# Mutating a nanobody against a bacterial retroviral aspartyl protease

The target was a retroviral aspartyl protease from bacteria.

Target sequence: MGTFHVKFTIRNPANPERSLHLEGLVDSGAHFTQVPMTLLEQIGLIPFGTRRVQYADGTVISKPVASAEIQIGDEVTPTVILCGGPSDLILLGAFTLEGLNLGVDPVRKTLVPLIAPQA

Starting nanobody, numbered sequentially rather than by an antibody scheme: QVQLVESGGGVVQTGDSLMLSCTVSGHTSGIVFIGWFRQTPRKQREFVAAIFKKLNATIYGNSVKGRFTVSRDNAKNMVYLRMNSLKPEDTAVYFCAVLEDEKKLVYNEEDYKYWGQGTQVTVSS

Folding the sequences together gives this model.
């Protein structure tokens, strides 16, 4: 089963009046949520550092990262966001979904509750 | 050159809904955002909403958040502004406009290069 899209809201906690309403690709294999920098700038998000990430072809790149709040339905989590280039897709990554206690059902192409192990 | 034509304005009552359309034509390859602004007499244009050209991403001004929705139909080269729960304060001429510089912010009207003619929306008490 392939990837699917999920609507979510991203906010800058320092400017909570500003938010983006996004549609992100799920089950893409991405660990980090990624949003083009052009969009993050609209809500005043500023990168605080970088993360090294590896793509399927083995290439490793350092990308800027920002901190944001993501909401899906009633669930909200702070998360790290990779700042993408102007042609990059919006990806909803595993790290963010786990913070929301959500998992992926790739057959039904939907998000499901996930009970995370604590030990 | 980009041409923009708004339509759908009119006179409605408080609490009504209305949908505006913006037809976008010409040389569209440089478009980054398509935005909606509104103008009342004796005030500067106010940012209403914008949509990212490449992906489904939208942002709203605070006065319309939760009531207005911007969307697009790429097959028809159309952008829409659905306005719900209209108030007399929403009375204005509504303009769509194009932002071609990815380094600029959507709410800064002075950075938009191409503008439509505007369509009047009047909300009666």
């Amino acid at each position: 089963m392939g990837t699917f899209h999920v609507k979510f809201t991203i906010r800058n906690p320092a400017n909570p009046e500003r938010s983006l309403h996004l549609e992100g690709l799920v089950d893409s294999g991405a660990h980090f949520t990624q949003v083009p920098m052009t969009l993050l700038e609209q809500i005043g998000l500023i990168p605080f550092g970088t993360r090294r990430v590896q793509y399927a072809d083995g290439t490793v790149i350092s990308k800027p990262v920002a901190s944001a709040e993501i909401q899906i339905g009633d669930e909200v989590t702070p998360t790290v966001i990779l700042c993408g280039g102007p042609s990059d897709l919006i990806l909803l990554g595993a790290f963010t979904l786990e913070g929301l206690n959500l998992g992926v059902d790739p057959v039904r192409k939907t998000l499901v509750p996930l009970i995370a192990p604590q030990a | 050159q980009v041409q923009l034509v708004e339509s759908g304005g009119g006179v409605v009552q408080t609490g009504d809904s209305l949908m505006l359309s913006c037809t976008v034509s010409g040389h569209t390859s440089g478009i980054v955002f398509i935005g909606w602004f509104r103008q009342t007499p004796r005030k500067q244009r106010e940012f209403v909403a914008a949509i990212f050209k490449k992906l489904n991403a939208t942002i709203y001004g605070n006065s319309v958040k939760g009531r207005f929705t911007v969307s697009r139909d790429n097959a028809k080269n159309m952008v829409y502004l659905r306005m719900n729960s209209l108030k007399p304060e929403d009375t204005a001429v509504y303009f769509c406009a194009v932002l071609e510089d990815e380094k600029k912010l959507v709410y800064n009207e002075e950075d938009y290069k191409y503008w439509g003619q505007g369509t009047q929306v009047t909300v009666s008490s």

None of these binders was made or tested, and all structures and binding effects are computed predictions.

## Round 1: p.Asn56Gly and p.Thr58Ile

With p.Asn56Gly and p.Thr58Ile in CDR2, the target was predicted to be engaged far worse than by the starting design. Binder Asn56 and Thr58 had formed backbone-to-backbone hydrogen bonds with target Glu23 and His21, respectively. The variant had no reliable binding pose and was dropped. Flexible glycine may have loosened this pairing, but neither mutation was tried alone.

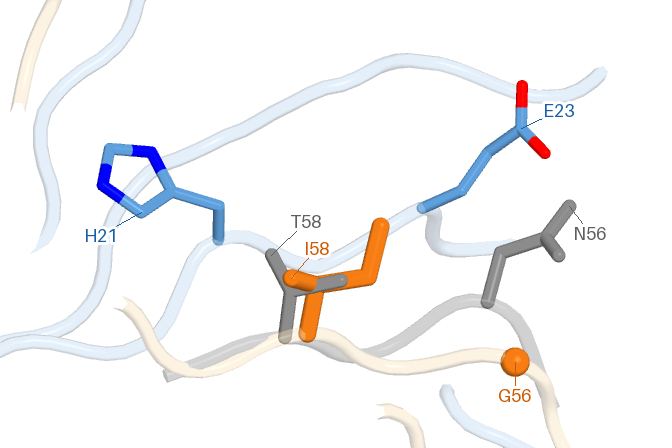
Mutations p.Asn56Gly and p.Thr58Ile near target His21 and Glu23, with old side chains gray, new ones orange and target residues blue. In every panel, a dashed line is a polar contact in that particular model; the description keeps to bonds found in a majority of the models.

## Round 2: p.Leu55Ile

The predicted outcome of p.Leu55Ile for target engagement was essentially no change. In CDR2, leucine had rested against target Ile90, whereas isoleucine met Ser87, Asp88 and Leu89 in a shifted pose. Binder Ala57 moved from target Leu39 to Ile90, and binder Thr58 lost its backbone bond to target His21. Gains and losses apparently balanced, and Leu55 was kept.

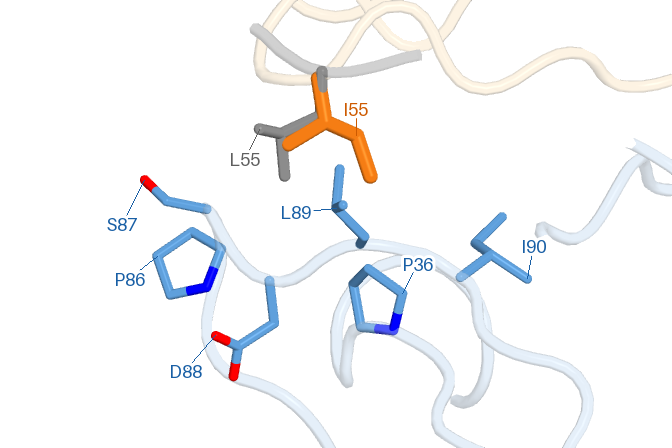
Mutation p.Leu55Ile near target Pro36 and Pro86 to Ile90, with the old binder laid onto the new pose.

## Round 3: p.Lys54Trp and p.Ile59Ser

The CDR2 mutations p.Lys54Trp and p.Ile59Ser greatly weakened predicted binding. Binder Lys54 had hydrogen-bonded to the backbone of target Pro86, and Ile59 had lain against target Leu20 and Gln42. The variant could not be placed with confidence and was discarded. Small, polar serine would probably cover Leu20 poorly, although the bulky tryptophan could also have been responsible.

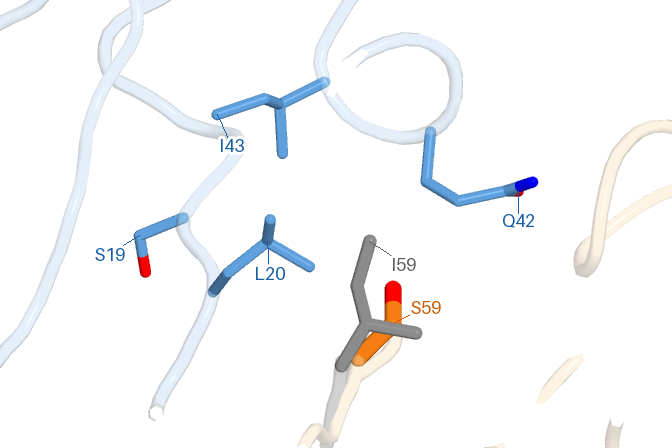
Mutation p.Ile59Ser near target Leu20 and Gln42, with the variant laid onto the earlier pose.

## Round 4: p.Glu102Pro

With p.Glu102Pro in CDR3, the target was predicted to be engaged better than by the starting design. Glutamate had only grazed target Thr38, Glu41 and Pro86, and proline only grazed Thr38 and Glu41, so contacts did not explain the gain. Proline may have stiffened the loop, or removing a negative charge near target Glu41 may have helped. This variant became the best design so far.

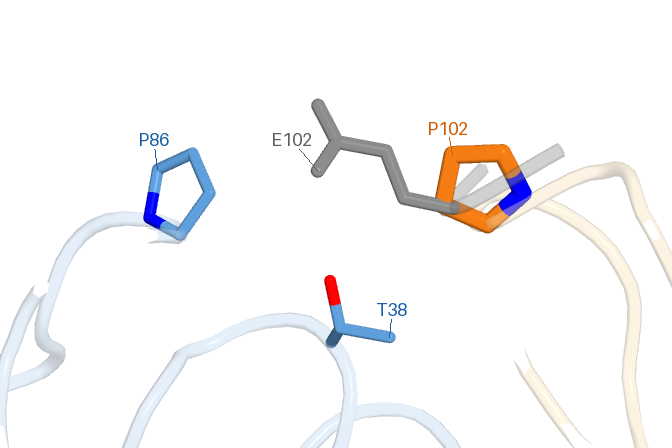
Mutation p.Glu102Pro beside target Thr38 and Pro86.

## Round 5: p.Leu55His

The computed outcome of p.Leu55His was a large loss of engagement. Binder Leu55 had touched target Ile90, but with histidine no dependable pose emerged. Since isoleucine had been tolerated, this CDR2 position seemed to suit an aliphatic side chain better than a polar ring. Leucine stayed.

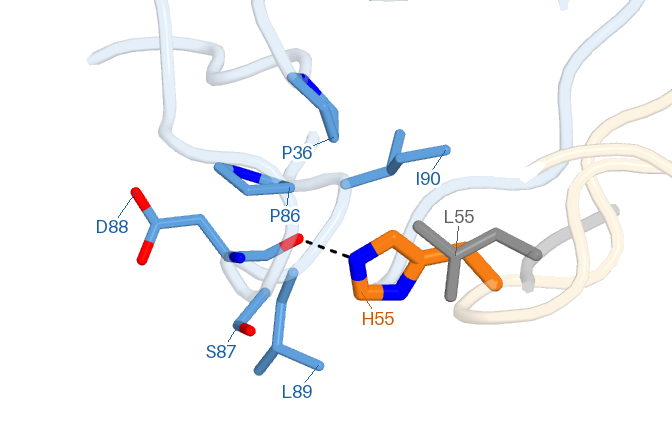
Mutation p.Leu55His among target Pro36 and Pro86 to Ile90.

## Round 6: p.Asn56Lys and p.Leu105Tyr

Together, p.Asn56Lys in CDR2 and p.Leu105Tyr in CDR3 weakened predicted binding. Lysine kept the backbone bond to target Glu23, lay against that residue and formed a salt bridge with it. Binder Leu105 had pressed against target Gln42, whereas tyrosine merely brushed Glu41 and Gln42. Exposed salt bridges often contribute little, and this one may not have offset the looser CDR3 fit. Neither mutation was carried forward.

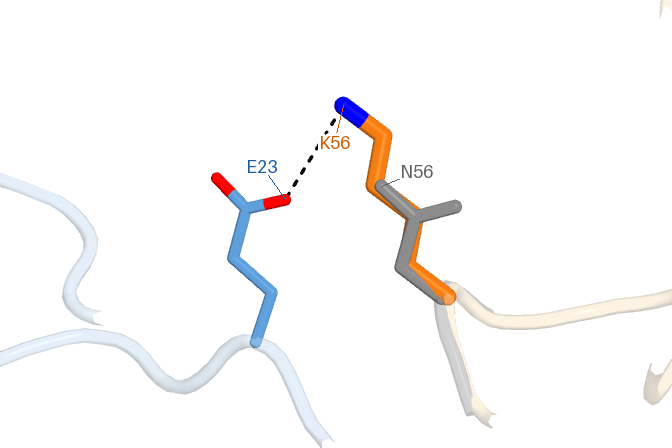
Mutation p.Asn56Lys beside target Glu23.

## Round 7: p.Leu105Tyr and p.Tyr107Leu

With p.Leu105Tyr and p.Tyr107Leu in CDR3, modelled engagement was far worse than for the best design so far. Binder Leu105 had contacted target Gln42, and Tyr107 had leaned on target Arg18. The variant's placement was uncertain, and it was set aside. Aromatic rings pair well with arginine's flat, charged group, so losing the ring at 107 may have added to any cost at 105.

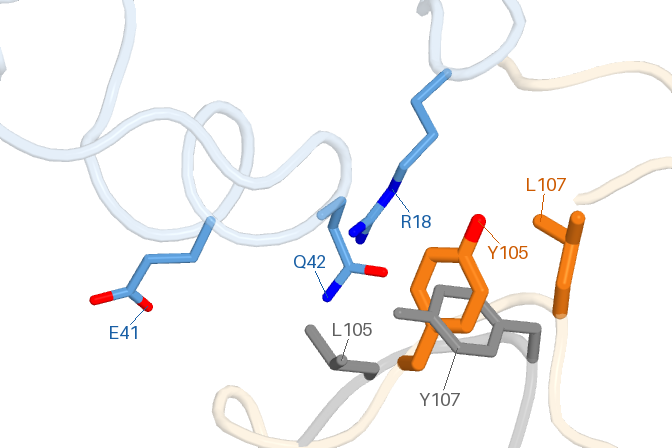
Mutations p.Leu105Tyr and p.Tyr107Leu near target Arg18, Glu41 and Gln42.

## Round 8: p.Phe33Tyr

The outcome of p.Phe33Tyr was a large predicted loss. Phe33, in the binder's CDR1, had sat against Thr38, Leu39 and Gln42 on a target helix, and tyrosine left no trustworthy pose. Its extra hydroxyl may have lacked room or a hydrogen-bonding partner there. Phenylalanine was retained.

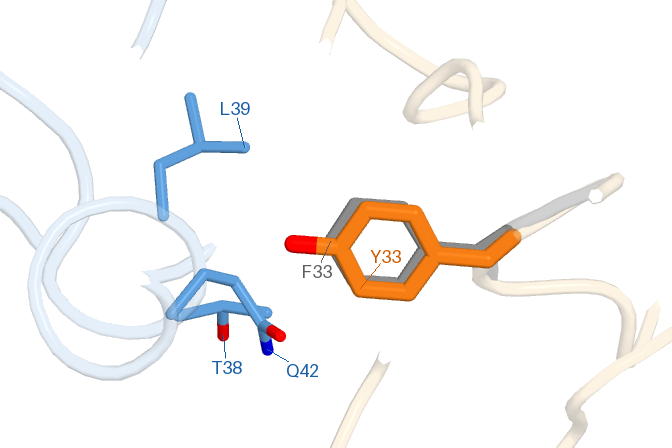
Mutation p.Phe33Tyr near target Thr38, Leu39 and Gln42, with the variant laid onto the earlier pose.

## Round 9: p.Tyr107Trp

The CDR3 mutation p.Tyr107Trp left predicted binding about as it was. Tryptophan preserved the contact with target Arg18 and also reached Gln42. The position appeared to accept a larger aromatic ring without profiting from it, so Tyr107 stayed.

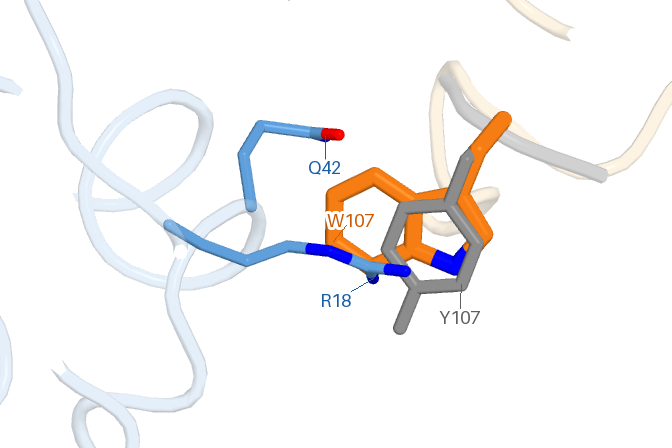
Mutation p.Tyr107Trp beside target Arg18 and Gln42.

## Round 10: p.Phe33Asn

With p.Phe33Asn in place, the target was predicted to be engaged worse than by the best design so far. Asparagine made no lasting contact where phenylalanine had met target Thr38, Leu39 and Gln42. Binder Phe52 picked up target Gln42, and binder Leu55 moved from target Ile90 to Leu39, perhaps compensating in part. Taken with the tyrosine result, this suggested that a nonpolar ring suited position 33, and Phe33 was kept.

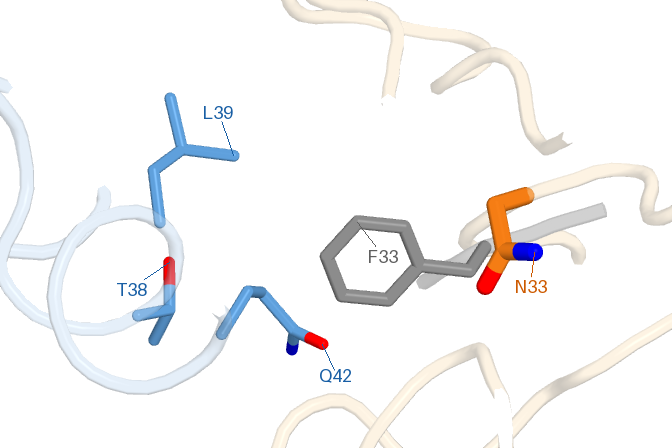
Mutation p.Phe33Asn facing target Thr38, Leu39 and Gln42.

## Round 11: p.Val32Tyr

The modelled outcome of p.Val32Tyr in CDR1 was a large loss of engagement. Valine had only skimmed target Thr38, tyrosine found no consistent contact, and neighboring binder Phe33 lost touch with Thr38. These small changes did not explain so large an effect, although the bigger side chain may have distorted the loop. The mutation was dropped.

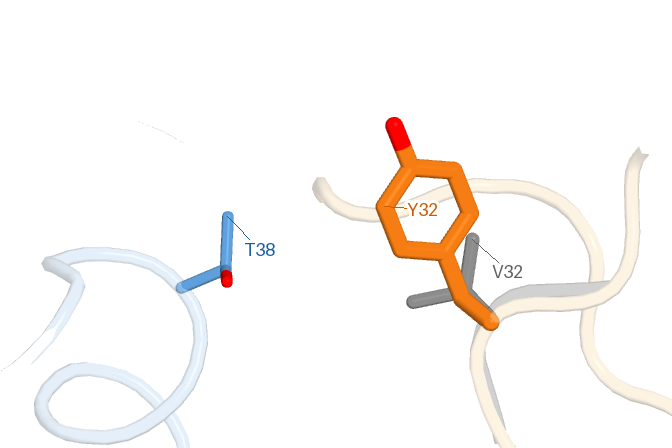
Mutation p.Val32Tyr near target Thr38.

## Round 12: p.Ile59Asn and p.Pro102Gln

Combining p.Ile59Asn in CDR2 with p.Pro102Gln in CDR3 sharply weakened predicted binding. Binder Ile59 had covered target Leu20 and Gln42, while Pro102 had lightly touched target Thr38 and Glu41. The variant gave no convincing pose and was discarded. As in round 3, a polar residue at 59 accompanied a large loss, but removing the proline confounded the comparison.

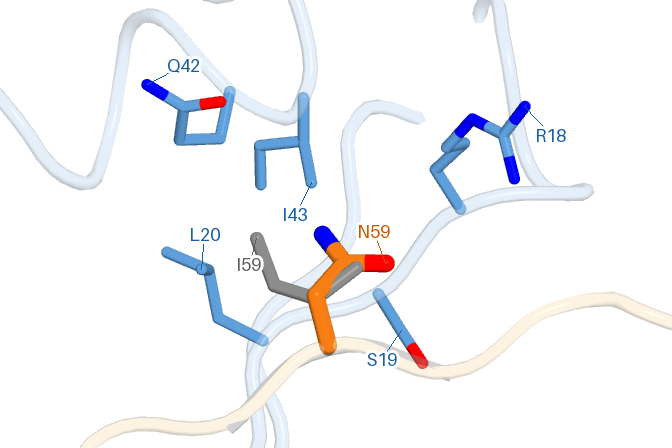
Mutation p.Ile59Asn near target Leu20, Gln42 and Ile43, with the variant laid onto the earlier pose.

## Round 13: p.Lys54Ser and p.Pro102Gln

With p.Lys54Ser and p.Pro102Gln in place, predicted engagement fell far below that of the best design so far. No pose was reliable enough to show new contacts. Serine may have been too short to replace lysine's hydrogen bond to the backbone of target Pro86, and glutamine may have relaxed CDR3. The effects could not be separated, and neither mutation was kept.

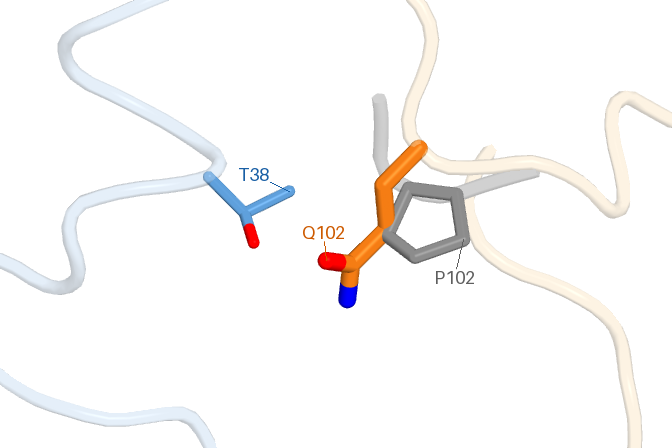
Mutation p.Pro102Gln near target Thr38, with the variant laid onto the earlier pose.

## Round 14: p.Leu55Pro and p.Leu105Ile

The predicted outcome of p.Leu55Pro with p.Leu105Ile was a large loss. Locally, little was missing: proline kept target Ile90 and added Leu39, and isoleucine still met target Gln42. However, binder Asn56 lost its backbone bond to target Glu23, and binder Phe33 parted from target Thr38 and Leu39. Proline at 55 may have bent CDR2 out of register, though a cost from isoleucine could not be excluded. Both leucines stayed.

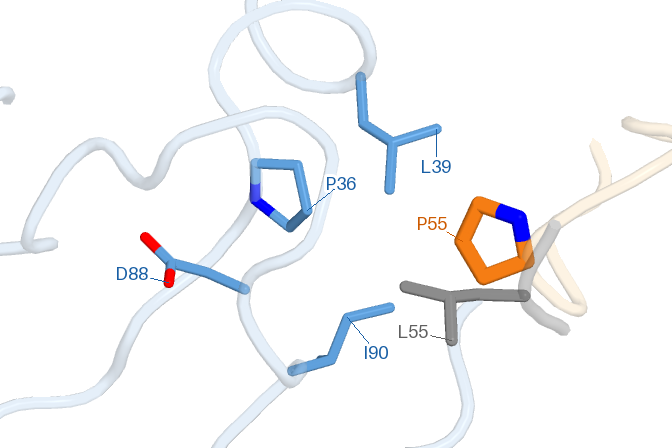
Mutation p.Leu55Pro among target Pro36, Leu39, Asp88 and Ile90.

## Round 15: p.Phe52His and p.Asn56Pro

The CDR2 mutations p.Phe52His and p.Asn56Pro strengthened predicted binding. Histidine rested on target Leu39, as phenylalanine had. Proline gave up asparagine's additional hydrogen bond to target Glu23 but kept the backbone pairing, presumably through its carbonyl, and nestled against target Glu23 and Ile90. Binder Leu55 moved from Ile90 to target Pro36 and Leu39, while binder Phe33 lost target Thr38 and Leu39.

Proline at 56 may have held the backbone in its pairing shape while adding nonpolar contact, but the gain could be credited only to both mutations together. They joined Pro102 in the best design so far.

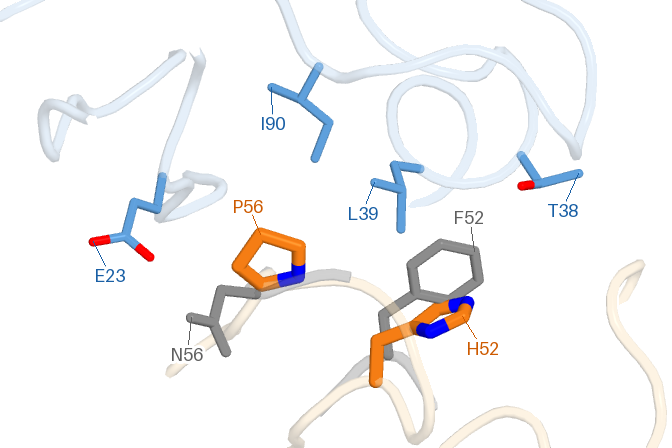
Mutations p.Phe52His and p.Asn56Pro near target Glu23, Thr38, Leu39 and Ile90.

## Round 16: p.Thr58Asp and p.Pro102Val

With p.Thr58Asp and p.Pro102Val in place, the target was predicted to be engaged worse than by the best design so far. Aspartate preserved the backbone bond to target His21, and valine sat more firmly on target Thr38 than proline had. Binder Tyr107 gained a hydrogen bond to target Arg18, while binder Leu55 lost target Pro36. The contacts did not readily explain the decline, which might have reflected a more flexible CDR3 or the new charge in CDR2. The pair was dropped.

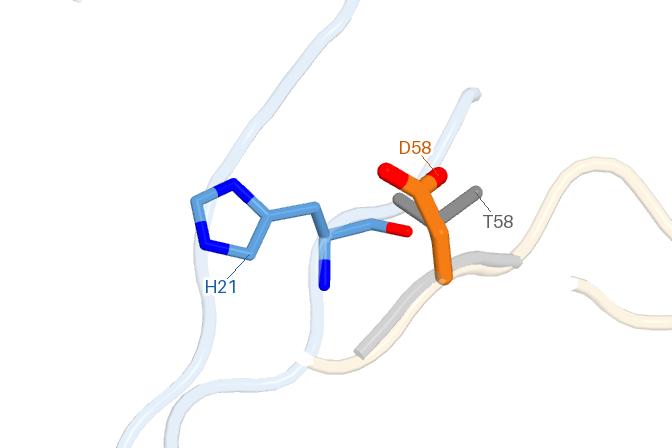
Mutation p.Thr58Asp beside target His21.

## Round 17: p.Glu100Leu

The computed outcome of p.Glu100Leu was no appreciable change in engagement. Neither side chain at this CDR3 position made persistent contact with the target, which probably explained why removing the charge mattered so little. Glu100 was retained.

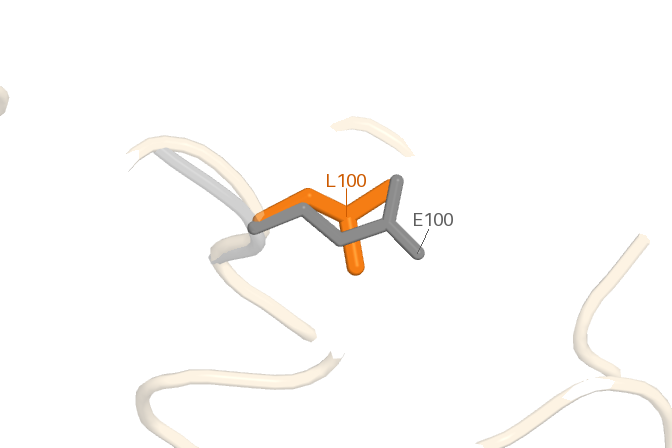
Mutation p.Glu100Leu, with no target residue close enough to be drawn.

## The best design and what the predictions favored

The best design overall carried p.Phe52His, p.Asn56Pro and p.Glu102Pro. Its predicted binding was far better than that of the starting nanobody, and its interface was modelled with confidence.

Final sequence: QVQLVESGGGVVQTGDSLMLSCTVSGHTSGIVFIGWFRQTPRKQREFVAAIHKKLPATIYGNSVKGRFTVSRDNAKNMVYLRMNSLKPEDTAVYFCAVLEDPKKLVYNEEDYKYWGQGTQVTVSS

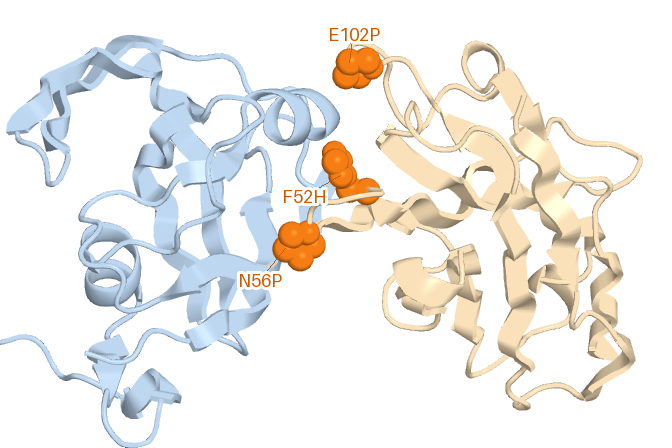
The final complex, with the target pale blue, the binder pale orange and the side chains that differ from the start as orange spheres.

The predictions favored a CDR2 that paired its backbone with a target strand, joining binder positions 56 and 58 to target Glu23 and His21. Proline at 56, introduced with histidine at 52, suited this arrangement, as did threonine at 58. Around it, nonpolar side chains covered nonpolar target surface: binder Leu55 on Pro36 and Leu39, Ala57 on Leu39, and Ile59 on Leu20. Framework Tyr60 lay against target His21.

Target Gln42 was the other focus, meeting the side chains of binder Phe33, Ile59 and Leu105 and the backbone of Lys104 and Val106. The predictions favored phenylalanine at 33, tyrosine or tryptophan at 107 against target Arg18, and proline at 102 on the edge of the interface.

They argued against polar replacements at binder position 33, histidine at 55 and tyrosine at 32. With less certainty, because the mutations came in pairs, they also disfavored replacing Lys54, Thr58 or Leu105, or introducing proline at 55, glycine or lysine at 56, a polar residue at 59 or leucine at 107. Added contacts, even a salt bridge, did not by themselves mean better predicted binding.